The target is the archaeal large ribosomal subunit protein uL23: MKNPHDVIVHPLITEKTVATMERDNILTFIVTMESNKQDIYNAVEELYEVEVEKVSTTVLSSGKKKAYVKLKEEYPADEVATKIGVF

The starting binder is an antibody Fv, made of a heavy and a light variable domain: VH: QVQLVQSGAEVKKPGASVKVSCKASGYDFFAYILHWVRQAPGQGLEWMGRIIPFEGETKYAPRLQDRVTMTRDTSTSTVYMELSSLRSEDTAVYYCARIEFDAKEDYWGQGTTVTVSS VL: DVVMTQSPLSLPVTLGQPASISCKSSQSLKEISSFSVLHWFQQRPGQSPRRLIYKESNRASGVPDRFSGSGSGTDFTLKISRVEAEDVGVYYCMQQSFDLSTFGQGTRLEIK

The site draws on several stretches of the target. One runs from strand residue H10 through a loop (L12, I13, T14) into a helix (E15, K16, V18, M21, E22). Another comprises helix residues D78 and A81 to I84, followed by a tail from G85 to F87. Strand residues I30, L60 and K64 complete the surface.

Residues are numbered sequentially along each chain, and the binder's are marked heavy or light. All structures and binding effects here are computed predictions, which experiment might contradict. Each round mutates the running best, initially the starting design, and is judged against it.

Round 1 makes heavy I33→Y in CDR-H1, exchanging a branched aliphatic side chain for a larger aromatic one. The starting design cannot be placed reliably on the target, so the contacts of its residues are unknown. The variant is a poorer predicted binder. Its placement is also uncertain, leaving no structural explanation.

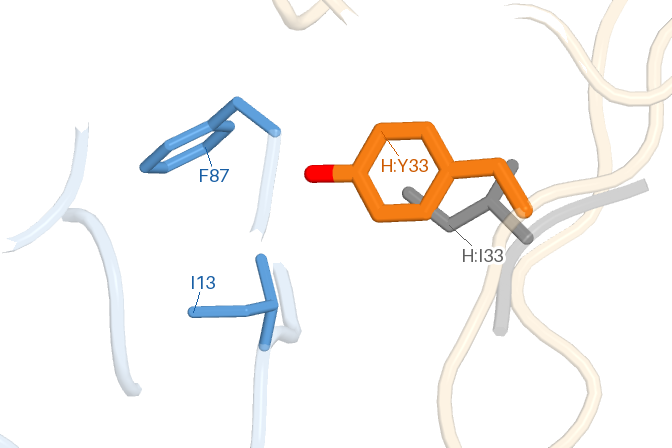
Heavy I33→Y is shown with target I13 and F87, with the old side chain in gray, the new one in orange and target residues in blue. Only one of the repeated predictions is pictured each time, with dashes for its possible hydrogen bonds; only those that persist from model to model count as bonds in the text.

Round 2 combines heavy E55→H + heavy E57→K + light K55→E, removing two acids from CDR-H2 and reversing a charge in CDR-L2. This design is expected to be a weaker binder. It has no dependable pose, and the three charge changes cannot be weighed separately.

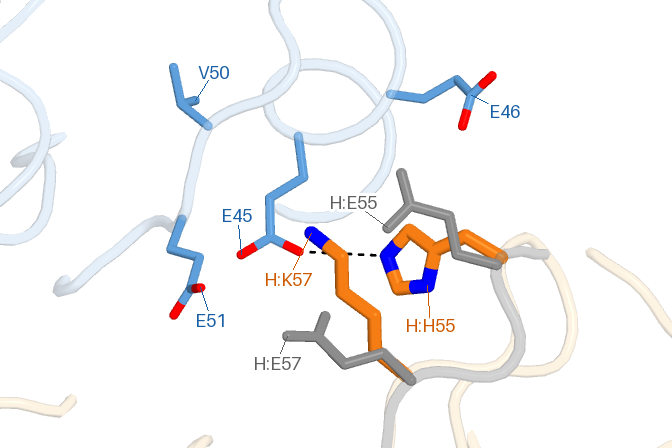
Heavy E55→H + heavy E57→K are shown with target E45, E46, V50 and E51.

In round 3, heavy I52→W puts the largest side chain into CDR-H2. The result is a poorer predicted binder. The indole may be hard to accommodate, though the modelled complex is too uncertain to show a clash.

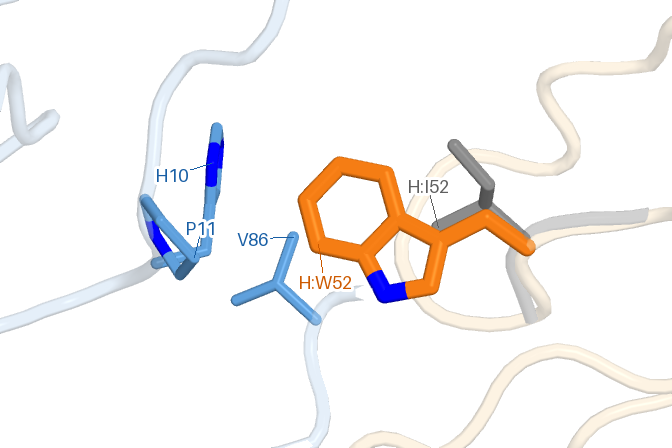
Heavy I52→W is shown with target H10, P11 and V86.

Round 4 tries heavy K59→L, trading a flexible, positively charged CDR-H2 side chain for a hydrophobic one. A weaker binder is expected. Leucine cannot form the salt bridges that lysine can, but whether one is lost here is unresolved.

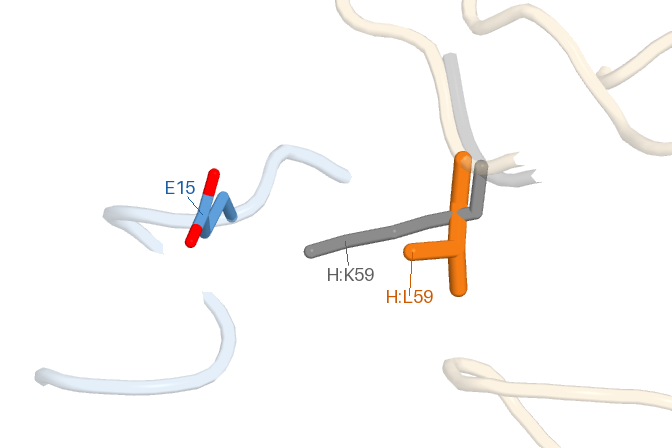
Heavy K59→L appears with target E15.

Round 5 enlarges a small CDR-H1 residue with heavy A31→L. This gives a poorer predicted binder, and the added hydrophobic surface does not settle the antibody into a clear position.

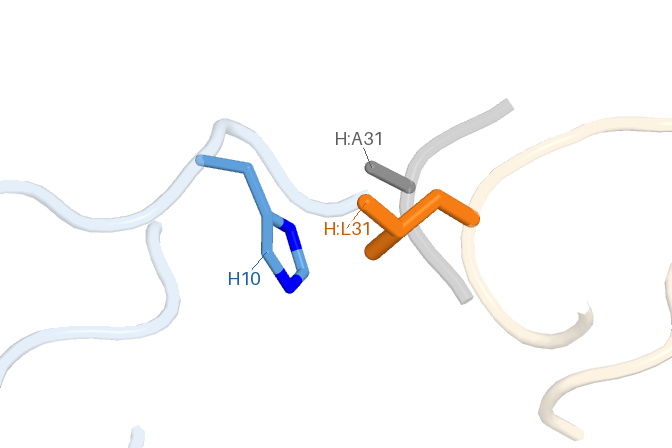
Heavy A31→L appears with target H10.

Round 6 makes light K55→E alone, the CDR-L2 charge reversal from round 2. The variant is expected to be a weaker binder. The reversal is thus unfavorable without the heavy mutations too, although no trustworthy contacts say why.

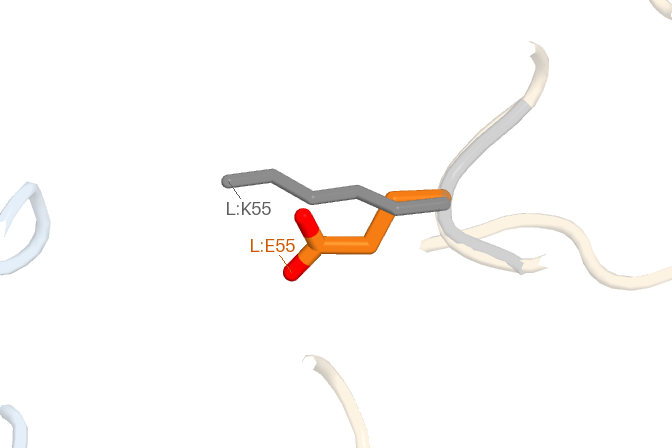
Light K55→E is shown with no target residue near enough to draw.

Round 7 turns to CDR-L3, where light F98→Q replaces an aromatic ring with a polar amide. It yields a poorer predicted binder. Loss of hydrophobic surface is a plausible cause, but the pose remains in doubt.

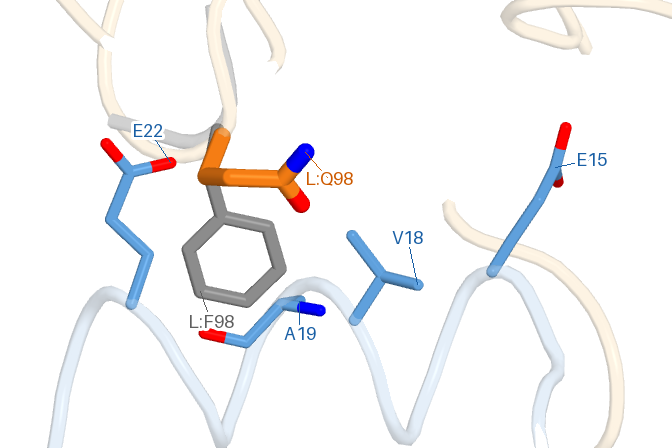
Light F98→Q is drawn with target E15, V18, A19 and E22.

In round 8, heavy F54→D swaps a CDR-H2 ring for a short acid. The design is expected to be a weaker binder. Aspartate offers little packing surface and is costly to bury, either of which could matter in this still undefined interface.

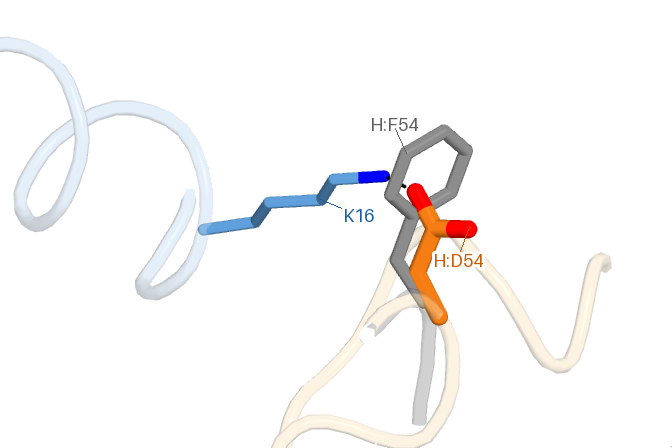
Heavy F54→D is drawn with target K16.

Round 9 changes each heavy CDR with heavy D28→H + heavy F54→H + heavy E100→L. The combination is a poorer predicted binder. With no reliable complex to inspect, the loss cannot be traced to either missing acid or to the more polar ring.

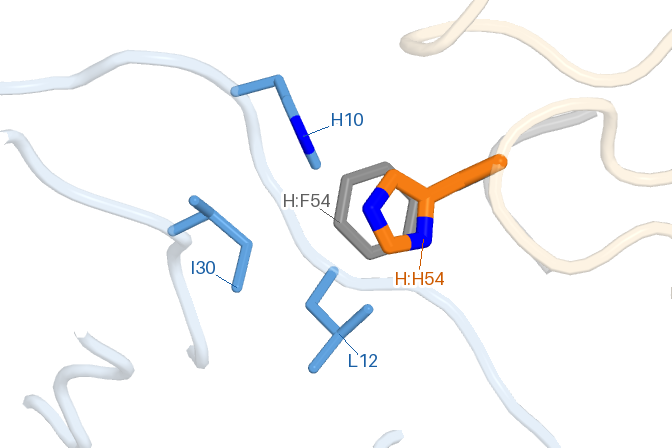
Heavy F54→H is shown with target H10, L12 and I30.

Round 10 makes light S34→D + light F35→M + light F98→I, adding an acid to CDR-L1 and removing a ring from both CDR-L1 and CDR-L3. A weaker binder is expected. The docking stays ambiguous, as does each mutation's share in the result.

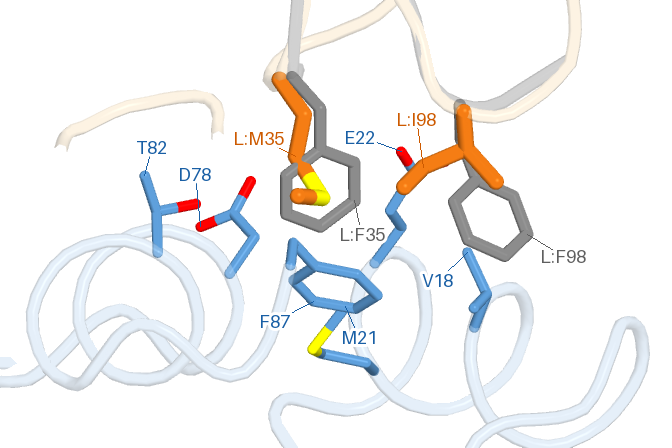
Light F35→M + light F98→I are shown with target V18, M21, E22, D78, T82 and F87.

Round 11 tries heavy E57→P + light F98→L + light D99→L, placing a backbone-restricting proline in CDR-H2 and neighboring leucines in CDR-L3. This is a poorer predicted binder, with no credible contacts to explain it. The starting design remains the running best.

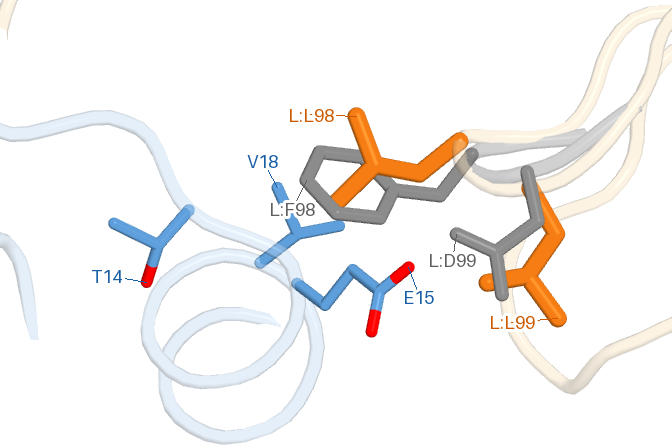
Light F98→L + light D99→L appear with target T14, E15 and V18.

Round 12 makes light F35→L in CDR-L1, replacing a ring of unknown contacts with a smaller, branched hydrophobic side chain. The variant is a better predicted binder and becomes the running best.

The antibody now takes a well-defined pose. Light L35 rests against target M21 and F87, spanning the helix that carries M21 and the target's tail. Leucine may fit between these nonpolar side chains more easily than a rigid phenyl ring does. Methionine at this position came with two other mutations in round 10, so its own merit is unknown.

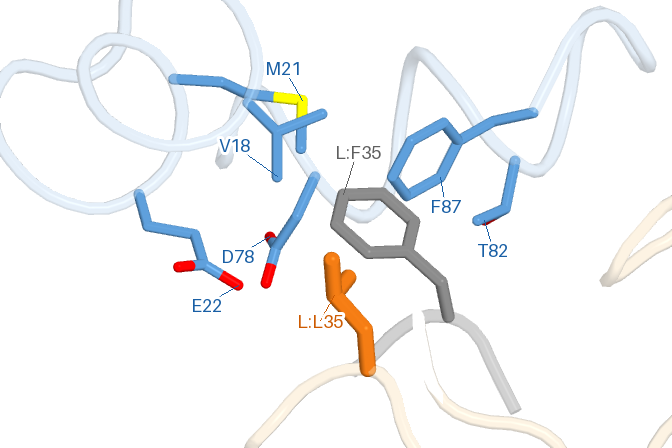
Light F35→L is shown with target V18, M21, E22, D78, T82 and F87.

Round 13 combines heavy E100→M + heavy F101→A + light F98→W. In CDR-H3, heavy E100 and F101 both lie against target F87, and heavy F101 also forms a backbone-to-backbone hydrogen bond with it. Light F98 contacts target I13, E15, V18 and F87. The variant is expected to be a weaker binder and is set aside.

The new residues keep all these contacts, while light W98 adds target T14 and heavy I33 reaches target F87. However, light S34 loses a hydrogen bond to target E22. That loss, or the reduced bulk at heavy 101, may outweigh the additions. Touching more of the target does not guarantee a better fit.

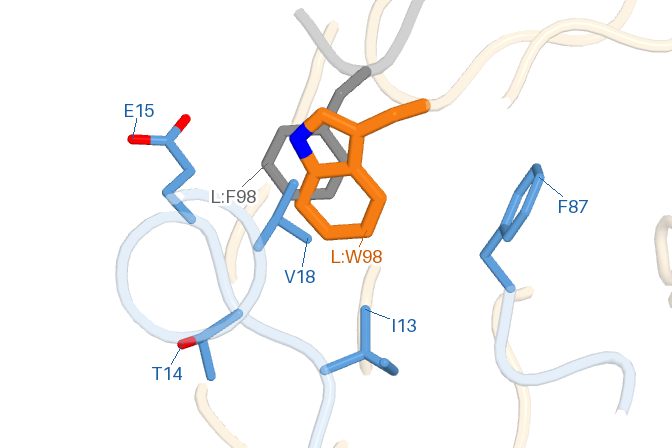
Light F98→W is drawn with target I13, T14, E15, V18 and F87.

In round 14, heavy F54→Y adds a hydroxyl to a CDR-H2 ring that touches target H10, L12 and I30. The result is a better predicted binder, and the mutation is carried forward alongside light L35.

Heavy Y54 keeps target H10 and L12 but leaves I30, and heavy F101 gains contact with target T82. No hydrogen bond appears for the hydroxyl, so the contacts do not clearly explain the gain. Together with round 8, the result suggests that a large ring suits this partly hydrophobic patch.

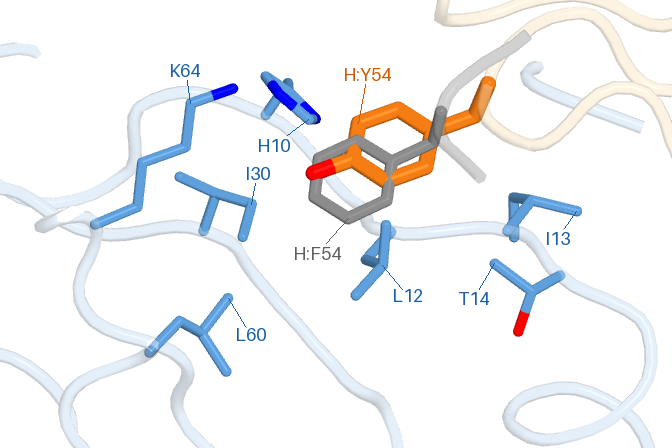
Heavy F54→Y is drawn with target H10, L12, I13, T14, I30, L60 and K64.

Round 15 makes heavy R50→I in CDR-H2, where the arginine forms a salt bridge with target E15. This design is expected to be a far weaker binder, and the running best stands. The antibody can no longer be positioned with confidence. Isoleucine has neither the charge nor the reach to pair with the glutamate, which suggests that this salt bridge anchors the complex.

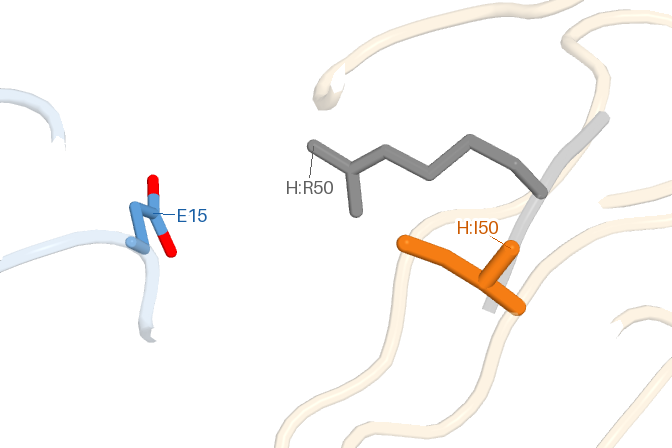
Heavy R50→I appears with target E15.

Round 16 tries heavy Y32→D in CDR-H1, where the tyrosine leans on target V86. It produces a far poorer predicted binder and is not kept. Again the pose becomes uncertain. A likely reason is that a short, charged side chain cannot replace the ring's packing against a nonpolar part of the tail.

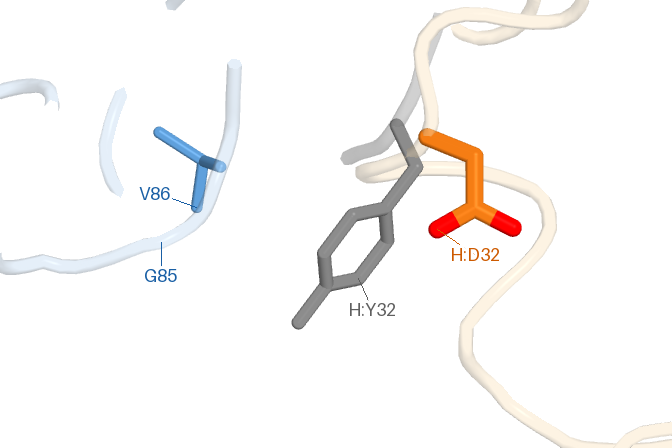
Heavy Y32→D appears with target G85 and V86.

Round 17 combines heavy A31→Y + heavy F101→V + light D99→H. Heavy A31 only grazes target V86, and light D99 has no consistent partner on the target. Heavy F101 touches target T82 and F87 and makes its backbone hydrogen bond to the latter. The variant is a far better predicted binder, and all three mutations join the running best.

Heavy Y31 now lies against target H10 and I30, while heavy Y32 both packs against and hydrogen-bonds to H10. Heavy V101 retains the packing and backbone bond with target F87, and light H99 just brushes target E15. In CDR-H2, heavy Y54 exchanges target H10 for T14, heavy E55 leaves T14, and heavy E57 no longer holds its negative charge close to that of target E15. Fuller coverage of target H10 and reduced repulsion could both help, but no mutation can be credited alone. Leucine at heavy 31 was unfavorable in the starting design, so added bulk there is not necessarily enough.

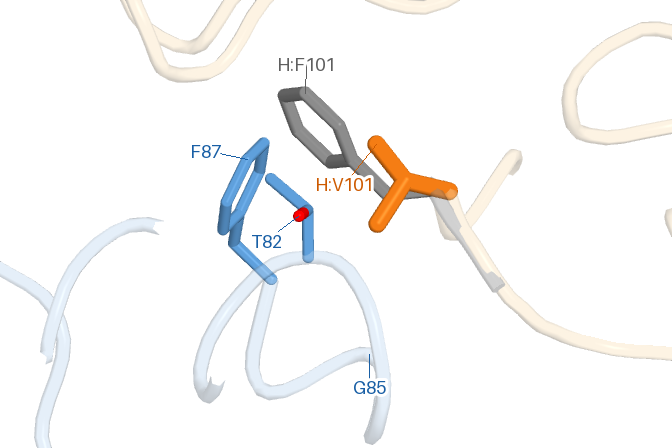
Heavy F101→V is shown with target T82, G85 and F87.

Round 18 makes heavy V101→E, putting an acid at the CDR-H3 position that packs against target F87 and bonds to its backbone. A far weaker binder is expected, so valine stays.

Heavy E101 still touches target F87, but the backbone hydrogen bond is gone. Light L35 loses target D78 and T82, light K55 loses its hydrogen bond to the backbone of target T82, and the like charges of heavy E57 and target E15 draw close again. Phenylalanine, alanine and valine all support the backbone bond, so a charge beside the hydrophobic tail probably disturbs how both chains sit.

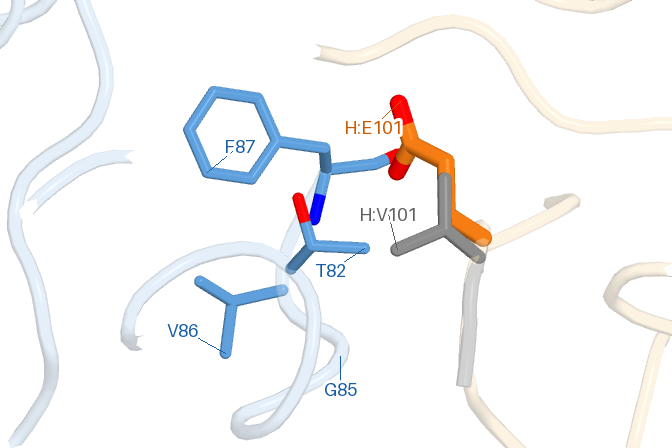
Heavy V101→E is shown with target T82, G85, V86 and F87.

The best design overall comes from round 17 and carries heavy A31→Y + heavy F54→Y + heavy F101→V + light F35→L + light D99→H. It is a far better predicted binder than the start, with a confidently modelled interface.

Its sequence is: VH: QVQLVQSGAEVKKPGASVKVSCKASGYDFFYYILHWVRQAPGQGLEWMGRIIPYEGETKYAPRLQDRVTMTRDTSTSTVYMELSSLRSEDTAVYYCARIEVDAKEDYWGQGTTVTVSS VL: DVVMTQSPLSLPVTLGQPASISCKSSQSLKEISSLSVLHWFQQRPGQSPRRLIYKESNRASGVPDRFSGSGSGTDFTLKISRVEAEDVGVYYCMQQSFHLSTFGQGTRLEIK

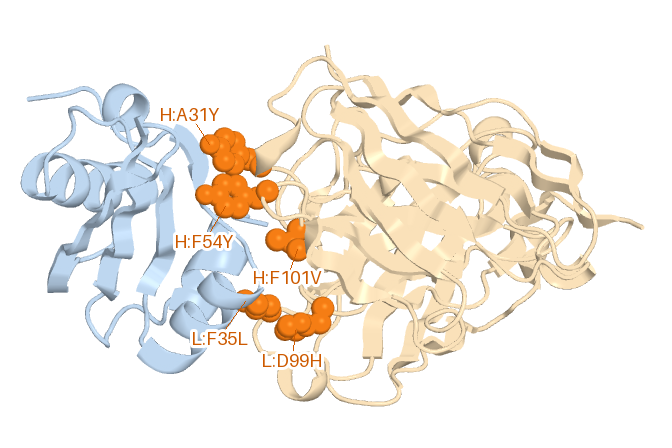
The whole final complex is shown with the target in pale blue, the binder in pale orange and the side chains that differ from the start as orange spheres.

Against this target, the predictions favor surrounding target F87 with close, largely nonpolar packing. That means leucine at light 35, which also reaches target M21, D78 and T82, and phenylalanine at light 98, which also covers target I13, E15 and V18. Heavy E100 lies against target F87 as well, and heavy 101 is best served by a nonpolar residue such as valine that preserves the backbone bond. Nearby, light S34 hydrogen-bonds to target D78, and light K55 to the backbone of target T82 and K83.

At target E15, the predictions favor positive partners: heavy R50 and K59 both form salt bridges with it, while heavy E57 bonds to its backbone. Around target H10, L12, T14 and I30, they favor tyrosines at heavy 31, 32 and 54, with isoleucine at heavy 52 against target T14. They argue against acids at heavy 32, 54 and 101 or light 55, a polar amide at light 98, bulky aromatics at heavy 33 or 52, and giving up the positive charge at heavy 50 or 59. Several of these warnings rest on designs with uncertain poses; the strongest are to keep heavy R50 and to keep acids out of heavy 32 and 101.